Biochemist: The target is the quinol monooxygenase YgiN from Paracidovorax valerianellae, possibly just one domain of it, and the design is a 91-residue minibinder.

Target sequence: MPLPMTMTAAHVLISFTARPEAATTFQALMAQVRHDLPAVPGCRSVRVFTQHDDPCKVTLLETWASVAAHQAHIAQVVSSGAWDALAAHLSEAPESRYLNEMAD

Starting binder: NLHYSDKFLPMGPMLRPILEELEKLKTAPLTPEEKRELAARIDRMARIAVRLLRNSLKKASPEDRPEVERMLRDAEKAYRAFREYAEKNVN

Predicted complex (target, then binder):
């Protein structure tokens, strides 16, 4: 019964692009996400970055207990309506990738 | 389950619930108010998905374009199916 490496920590880099007229509001929303996300089951940490020369771009680096925990969170964000509220501020689909931490 | 890369989360996970909620709209024993609320939710989810994917397609690299096009086709198909049903069956 092989459970693949999905039982290991998941690191996720997610980049959002807000509509220009929504940029300030979206940054405030992302500050609230930074505050709230650590309480979500399986979330171990979140860091939120704004892009140096582009106020519309916000990037999150999240660490989750597992890929499964992150996927459950995504499903809850979609089903609860929270995704619809956040996405209304965006100009395009977010881009994401799971990352492996380099071990030494 | 629709098969998309993890590059465009949550767009893939968003499309499956649209189809599931449409099936619920068609089959569940809902009051007229519950039908209106569910239809409004489906409409909002599908319109957002289509808008974001259309904008992403305008910027898509050659490598990403086929997947973005496929996601957009799937979102448009889901929205069309929803609209056809709702126009006949929801006040």
């Amino acid at each position: 019964m092989p459970l693949p490496m999905t039982m290991t920590a998941a690191h996720v880099l997610i980049s959002f692009t807000a509509r220009p007229e929504a940029a300030t509001t979206f940054q405030a929303l992302m500050a609230q996400v930074r505050h709230d996300l650590p309480a979500v089951p399986g979330c171990r940490s979140v860091r939120v970055f704004t892009q140096h020369d582009d106020p519309c771009k916000v990037t999150l680096l999240e660490t989750w207990a597992s890929v499964a925990a992150h996927q459950a969170h995504i499903a809850q964000v979609v089903s609860s309506g929270a995704w619809d509220a956040l996405a209304a501020h965006l100009s395009e689909a977010p881009e994401s990738r799971y990352l492996n931490e380099m071990a030494d | 389950n629709l098969h998309y890369s993890d590059k465009f989360l949550p767009m893939g996970p968003m499309l499956r619930p649209i189809l599931e909620e449409l099936e619920k709209l068609k089959t569940a024993p809902l009051t007229p108010e519950e039908k209106r609320e569910l239809a409004a939710r489906i409409d909002r989810m599908a319109r957002i998905a289509v808008r974001l994917l259309r904008n992403s397609l305008k910027k898509a690299s050659p490598e990403d374009r086929p997947e973005v096009e496929r996601m957009l086709r799937d979102a448009e198909k889901a929205y069309r199916a929803f609209r056809e049903y709702a126009e006949k069956n929801v006040n």

Where do they meet?

Structural biologist: The target offers a helical patch around Trp83, a loop from Leu90 to Pro94, and a strand containing Glu95, Ser96 and Tyr98. The binder faces them with an early loop and its first two helices. Nothing here is measured in a lab: the structures are predictions, and each effect is judged from the modelled interface.

Biochemist: Each variant is compared with the parent sequence, meaning the best design so far. Binder Asn55, in the second helix, lies against target Ser91 and Glu92 and hydrogen-bonds to the Ser91 backbone. Is N55D predicted to be a favourable change?

Structural biologist: No, strongly unfavourable, and the model cannot place the binder reliably. Aspartate lacks the amide's hydrogen-bond donor and would put a negative charge beside target Glu92, so either could be responsible.

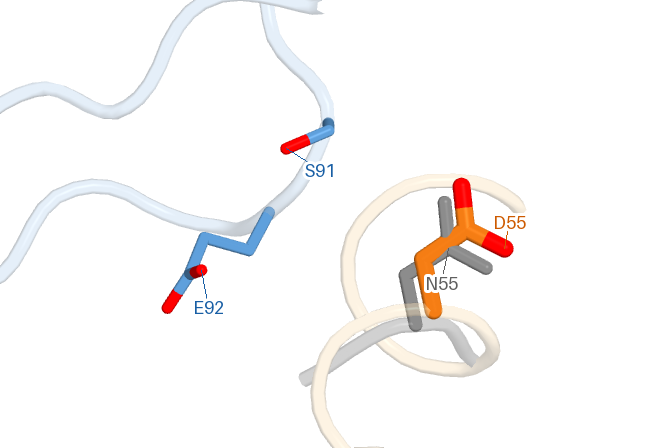
N55D near target Ser91 and Glu92, with the old side chain gray, the new one orange and target residues blue. Here and below, any dashes link polar atoms that lie close in one sampled model; a bond that most other predictions lack is treated as absent in the text.

Biochemist: On the same helix, binder Leu52 rests along the target loop from Leu90 to Ala93. Is the L52V variant expected to bind more tightly than the parent sequence?

Structural biologist: No, predicted binding is weaker. Valine keeps most of that loop but loses Ser91, and new contacts from binder Ile48 and Arg51 to target Ala88 do not compensate. The shorter side chain probably fills the space less well.

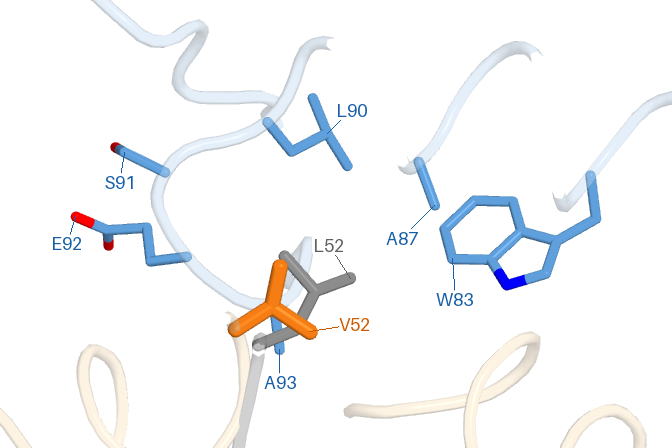
L52V with target Trp83, Ala87 and Leu90 to Ala93.

Biochemist: N55H replaces the binder asparagine that bonds to the target's Ser91 backbone. True or false: this variant is predicted to bind less tightly.

Structural biologist: True, much less tightly. Histidine still touches target Ser91 and Glu92, but the hydrogen bond is gone. Since neither replacement preserves the outcome, I infer that the position needs asparagine's particular donor geometry.

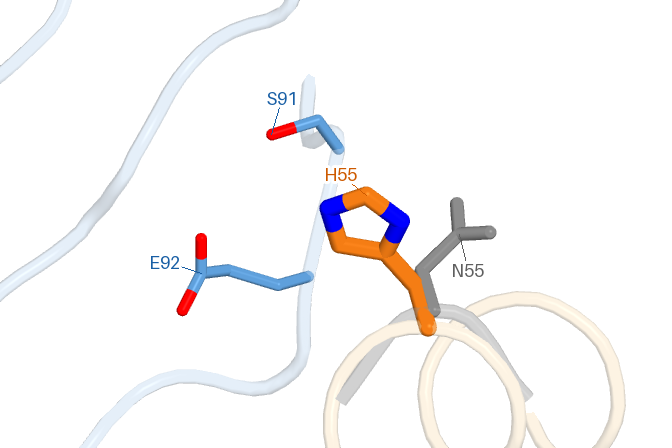
N55H with target Ser91 and Glu92.

Biochemist: Binder Met45, also in the second helix, only grazes target Asp84. Is the M45R variant computed to be worse at binding?

Structural biologist: No, it is better, and it becomes the parent sequence. Arginine lies against target Asp84, forms a salt bridge with it and hydrogen-bonds to the Val78 backbone. A long, positive side chain seems to use an acidic neighbour that methionine could not.

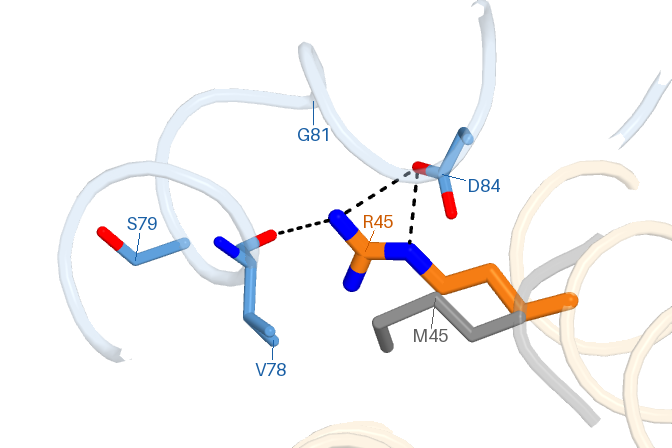
M45R with target Val78, Ser79, Gly81 and Asp84.

Biochemist: In the binder's early loop, Asp6 touches target Tyr98 and makes a backbone hydrogen bond to Ser96. Is the D6P variant a poorer binder in the model?

Structural biologist: Yes, poorer. Proline keeps both contacts, but binder Lys7 loses a hydrogen bond to target Ser96, and binder Phe8 leaves target Glu95. The rigid ring may hold its neighbours in a less suitable shape.

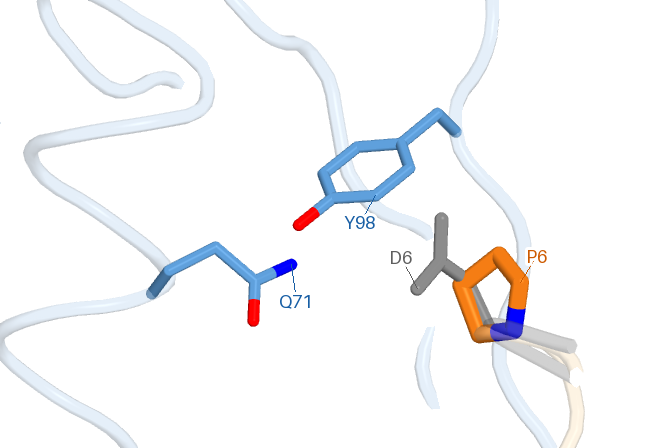
D6P with target Gln71 and Tyr98.

Biochemist: Now pair D6P, beside target Ser96 and Tyr98, with I48L, where the second helix touches target Ala87. Is the combination predicted to be favourable?

Structural biologist: No, unfavourable. Leucine reaches target Ala88 as well as Ala87, and proline keeps the old contacts, but binder Phe8 again loses target Glu95. That resembles D6P alone; the leucine's own effect is not isolated.

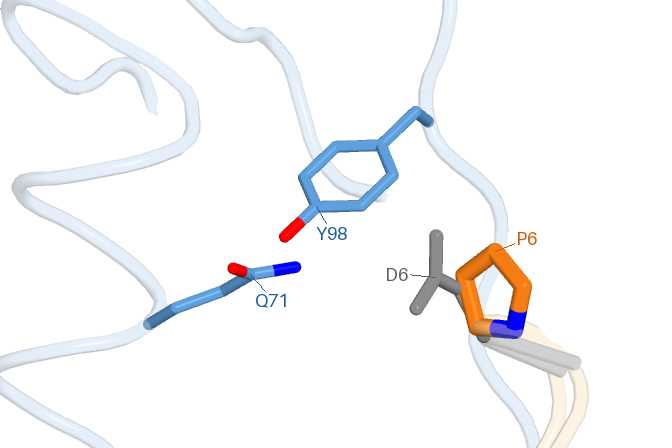
The D6P change of this pair, with target Gln71 and Tyr98.

Biochemist: Binder Leu9, in the early loop, leans on target Tyr98. Does the model have L9Q binding more tightly?

Structural biologist: Yes, more tightly, so Gln9 joins Arg45 in the parent sequence. Glutamine hydrogen-bonds to target Tyr98, while binder Lys7 gains contact with target Glu95 and binder Pro10 with target Ser96. This polar corner apparently suits an amide better than a hydrocarbon.

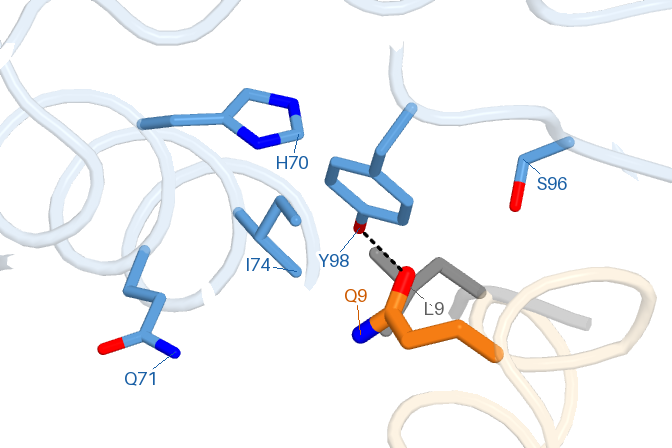
L9Q with target His70, Gln71, Ile74, Ser96 and Tyr98.

Biochemist: Take M14S with R45M. Binder Met14, in the first helix, sits against target Trp83, and binder Arg45 pairs with target Asp84. True or false: predicted binding is weaker.

Structural biologist: True, far weaker, with no dependable binding arrangement. Serine probably leaves the tryptophan poorly covered, and methionine cannot form the salt bridge. We cannot divide the loss between them, although the earlier comparison already favours arginine at 45.

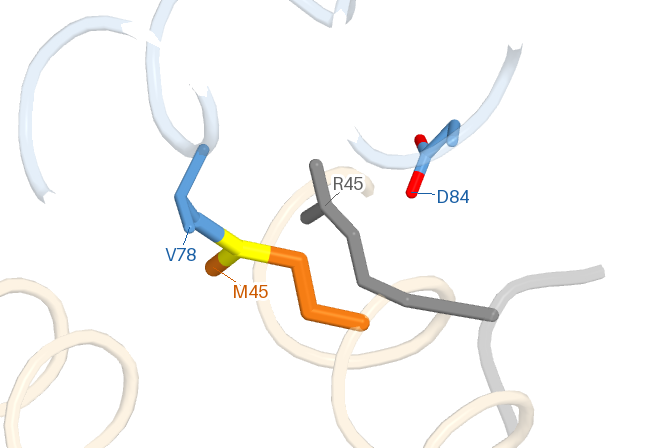
The R45M change of this pair, with target Val78 and Asp84.

Biochemist: Consider K7Q with R41H. Binder Lys7 touches target Glu95 and bonds backbone to backbone with Ser96, while binder Arg41, in the second helix, just brushes target Asp84. Is this variant expected to be worse?

Structural biologist: Yes, far worse. Gln7 keeps the backbone bond but loses target Glu95, and His41 remains marginal. Removing positive charges near acidic target residues may matter, but neither change is tested alone.

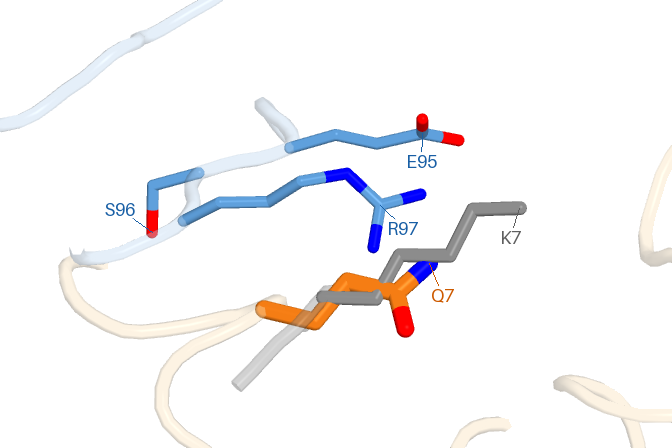
The K7Q change of this pair, with target Glu95, Ser96 and Arg97.

Biochemist: What about K7H alone, replacing that binder lysine by target Glu95 and Ser96? Is it predicted to be a poorer binder?

Structural biologist: Yes, much poorer. Histidine retains the backbone bond but touches target Arg97 in place of Glu95. So the side chain matters here, perhaps because lysine is flexible and reliably positive, which histidine is not.

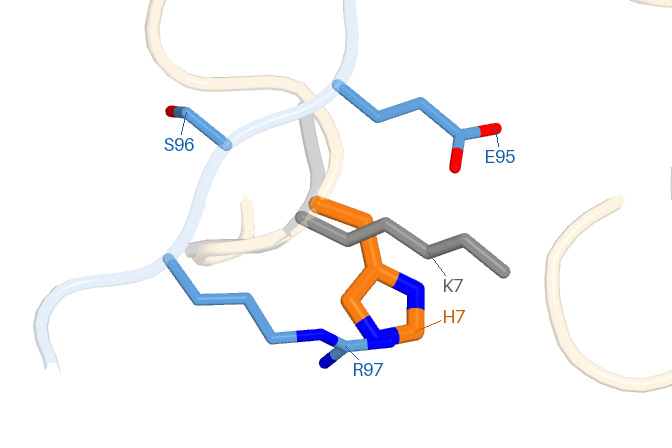
K7H with target Glu95, Ser96 and Arg97.

Biochemist: Next door, binder Phe8 lies against target Glu95. Is F8M a favourable change in the predictions?

Structural biologist: No, strongly unfavourable. Methionine finds no lasting contact with the target, and binder Lys7 loses its backbone pairing with target Ser96 and sits near the like-charged target Arg97. The flat ring may brace the loop against the strand.

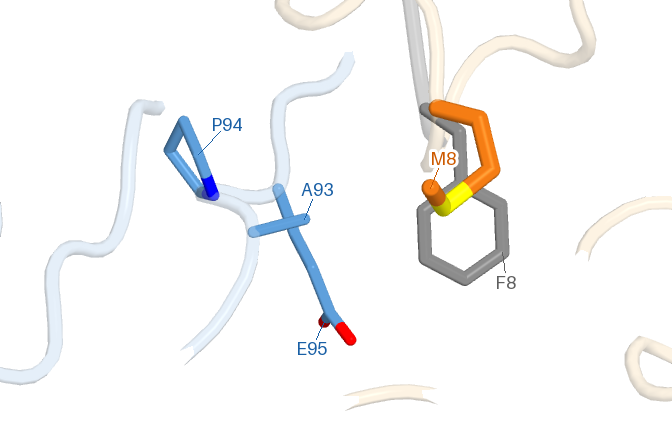
F8M with target Ala93, Pro94 and Glu95.

Biochemist: P10Y comes with S56L. Binder Pro10, in the first helix, touches target Trp83, Pro94 and Ser96; binder Ser56, in the second, hydrogen-bonds to the target's Ala93 backbone. Is tighter binding expected?

Structural biologist: No, weaker binding is expected. Tyrosine keeps target Trp83 and Pro94 and reaches Ile14 and Ile74, but leucine loses the serine's bond and only skims the target. That loss could outweigh the added packing, or tyrosine could be too bulky; the pair cannot tell us.

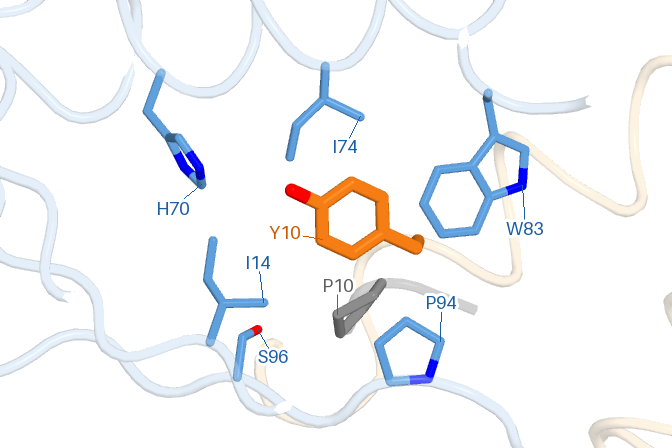
The P10Y change of this pair, with target Ile14, His70, Ile74, Trp83, Pro94 and Ser96.

Biochemist: Binder Ala28 is in a loop and has no persistent target contact. True or false: A28E is predicted to bind less tightly.

Structural biologist: False; predicted binding is roughly equal, and the parent sequence stays. Glutamate makes no lasting contact either, so its charge probably has little to act on.

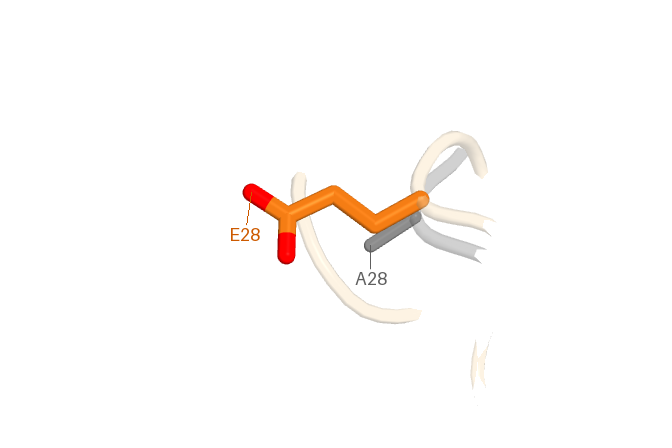
A28E, with no target residue close enough to be drawn.

Biochemist: In the binder's first helix, Met14 touches target Trp83 and Pro17 touches target Val78. Is the variant with M14W and P17Y computed to be worse?

Structural biologist: No, it is better, and both changes enter the parent sequence. Tryptophan spans target Val78, Trp83 and Ala87 and hydrogen-bonds to Asp84. Tyrosine covers target Val78 and Ser79 and bonds to the Ser79 backbone. Binder Gln9 now bonds to target Gln71 and Ser96, though binder Lys7 lets go of target Glu95. Large rings with polar groups seem to suit this helical patch, but neither earns the credit alone.

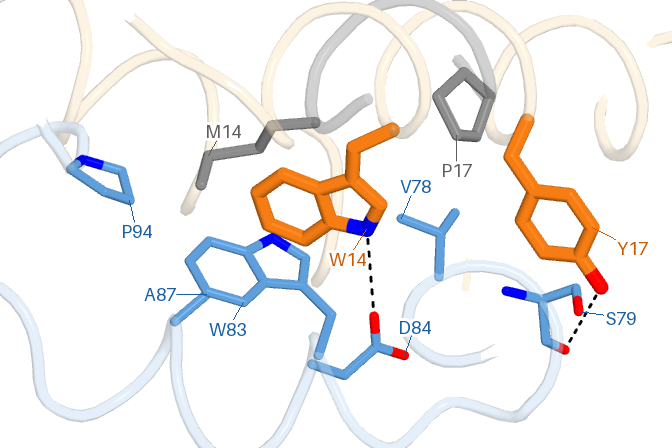
M14W and P17Y with target Val78, Ser79, Trp83, Asp84, Ala87 and Pro94.

Biochemist: Combine K7H with M11D. Binder Lys7 pairs with the target's Ser96 backbone, and binder Met11, in the first helix, rests on target Ala93 and Pro94. Is this a poorer binder in the model?

Structural biologist: Yes, much poorer. The binder shifts, both new residues make only glancing contact, and binder Asp6 loses target Ser96 and Tyr98. K7H was already costly alone. Aspartate probably suits the nonpolar alanine and proline badly, but its share is unknown.

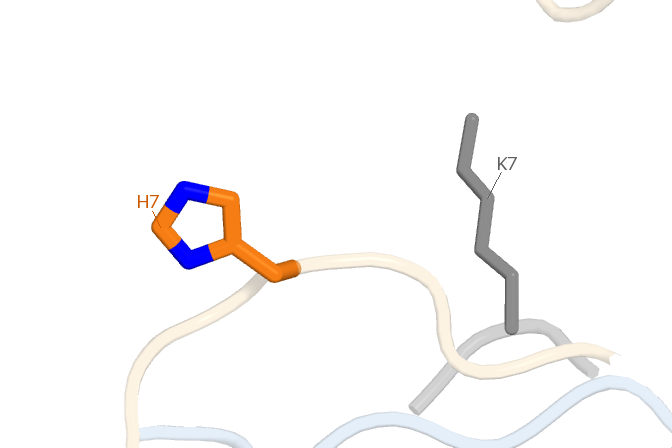
The K7H change of this pair, with the old binder laid onto the new pose and no target residue close enough to be drawn.

Biochemist: Binder Gln9 hydrogen-bonds to target Gln71 and Ser96. Is Q9Y predicted to be favourable?

Structural biologist: No, unfavourable. Tyrosine settles against target His70 and Ile74 and gives up those bonds. With both leucine and tyrosine trailing glutamine, hydrogen bonding seems more valuable here than packing.

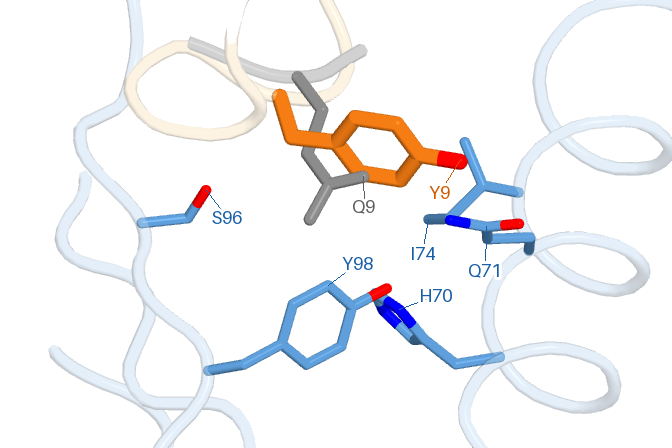
Q9Y with target His70, Gln71, Ile74, Ser96 and Tyr98.

Biochemist: Which design is best overall?

Structural biologist: The one carrying L9Q, M14W, P17Y and M45R. It is predicted to bind far better than the starting design, and the model is confident about its interface.

Final binder: NLHYSDKFQPMGPWLRYILEELEKLKTAPLTPEEKRELAARIDRRARIAVRLLRNSLKKASPEDRPEVERMLRDAEKAYRAFREYAEKNVN

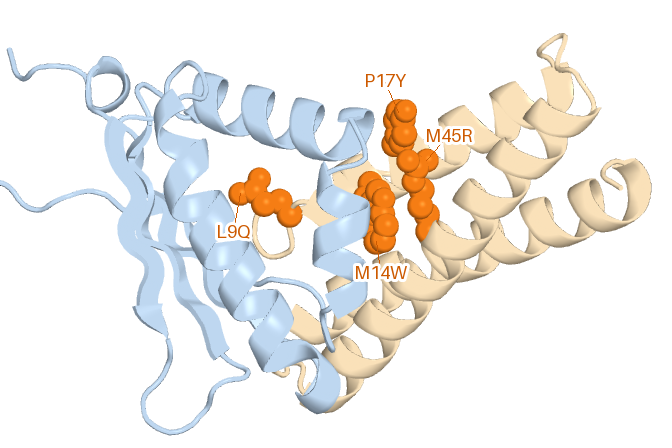
The final complex, with the target pale blue, the binder pale orange and the side chains that differ from the start as orange spheres.

Biochemist: What does this target want from a binder?

Structural biologist: On its helical patch, the predictions favour the large aromatic pair Trp14 and Tyr17 over target Val78, Ser79 and Trp83, with a positive Arg45 meeting target Asp84. Along its strand, they favour the binder's Asp6, flexible Lys7 and aromatic Phe8, followed by an amide, Gln9, bonding to target Gln71 and Ser96. Against its loop, they favour the reach of binder Leu52 and the hydrogen bond from binder Asn55 to the target's Ser91 backbone. Binder Pro10, Met11 and Ser56 also look worth keeping, though they are changed only in pairs.

The changes to avoid in the binder, by these predictions, are proline at 6, histidine at 7, methionine at 8, tyrosine at 9, valine at 52, and aspartate or histidine at 55. Added packing is not enough in itself: the favoured changes bring polar groups that find partners on the target.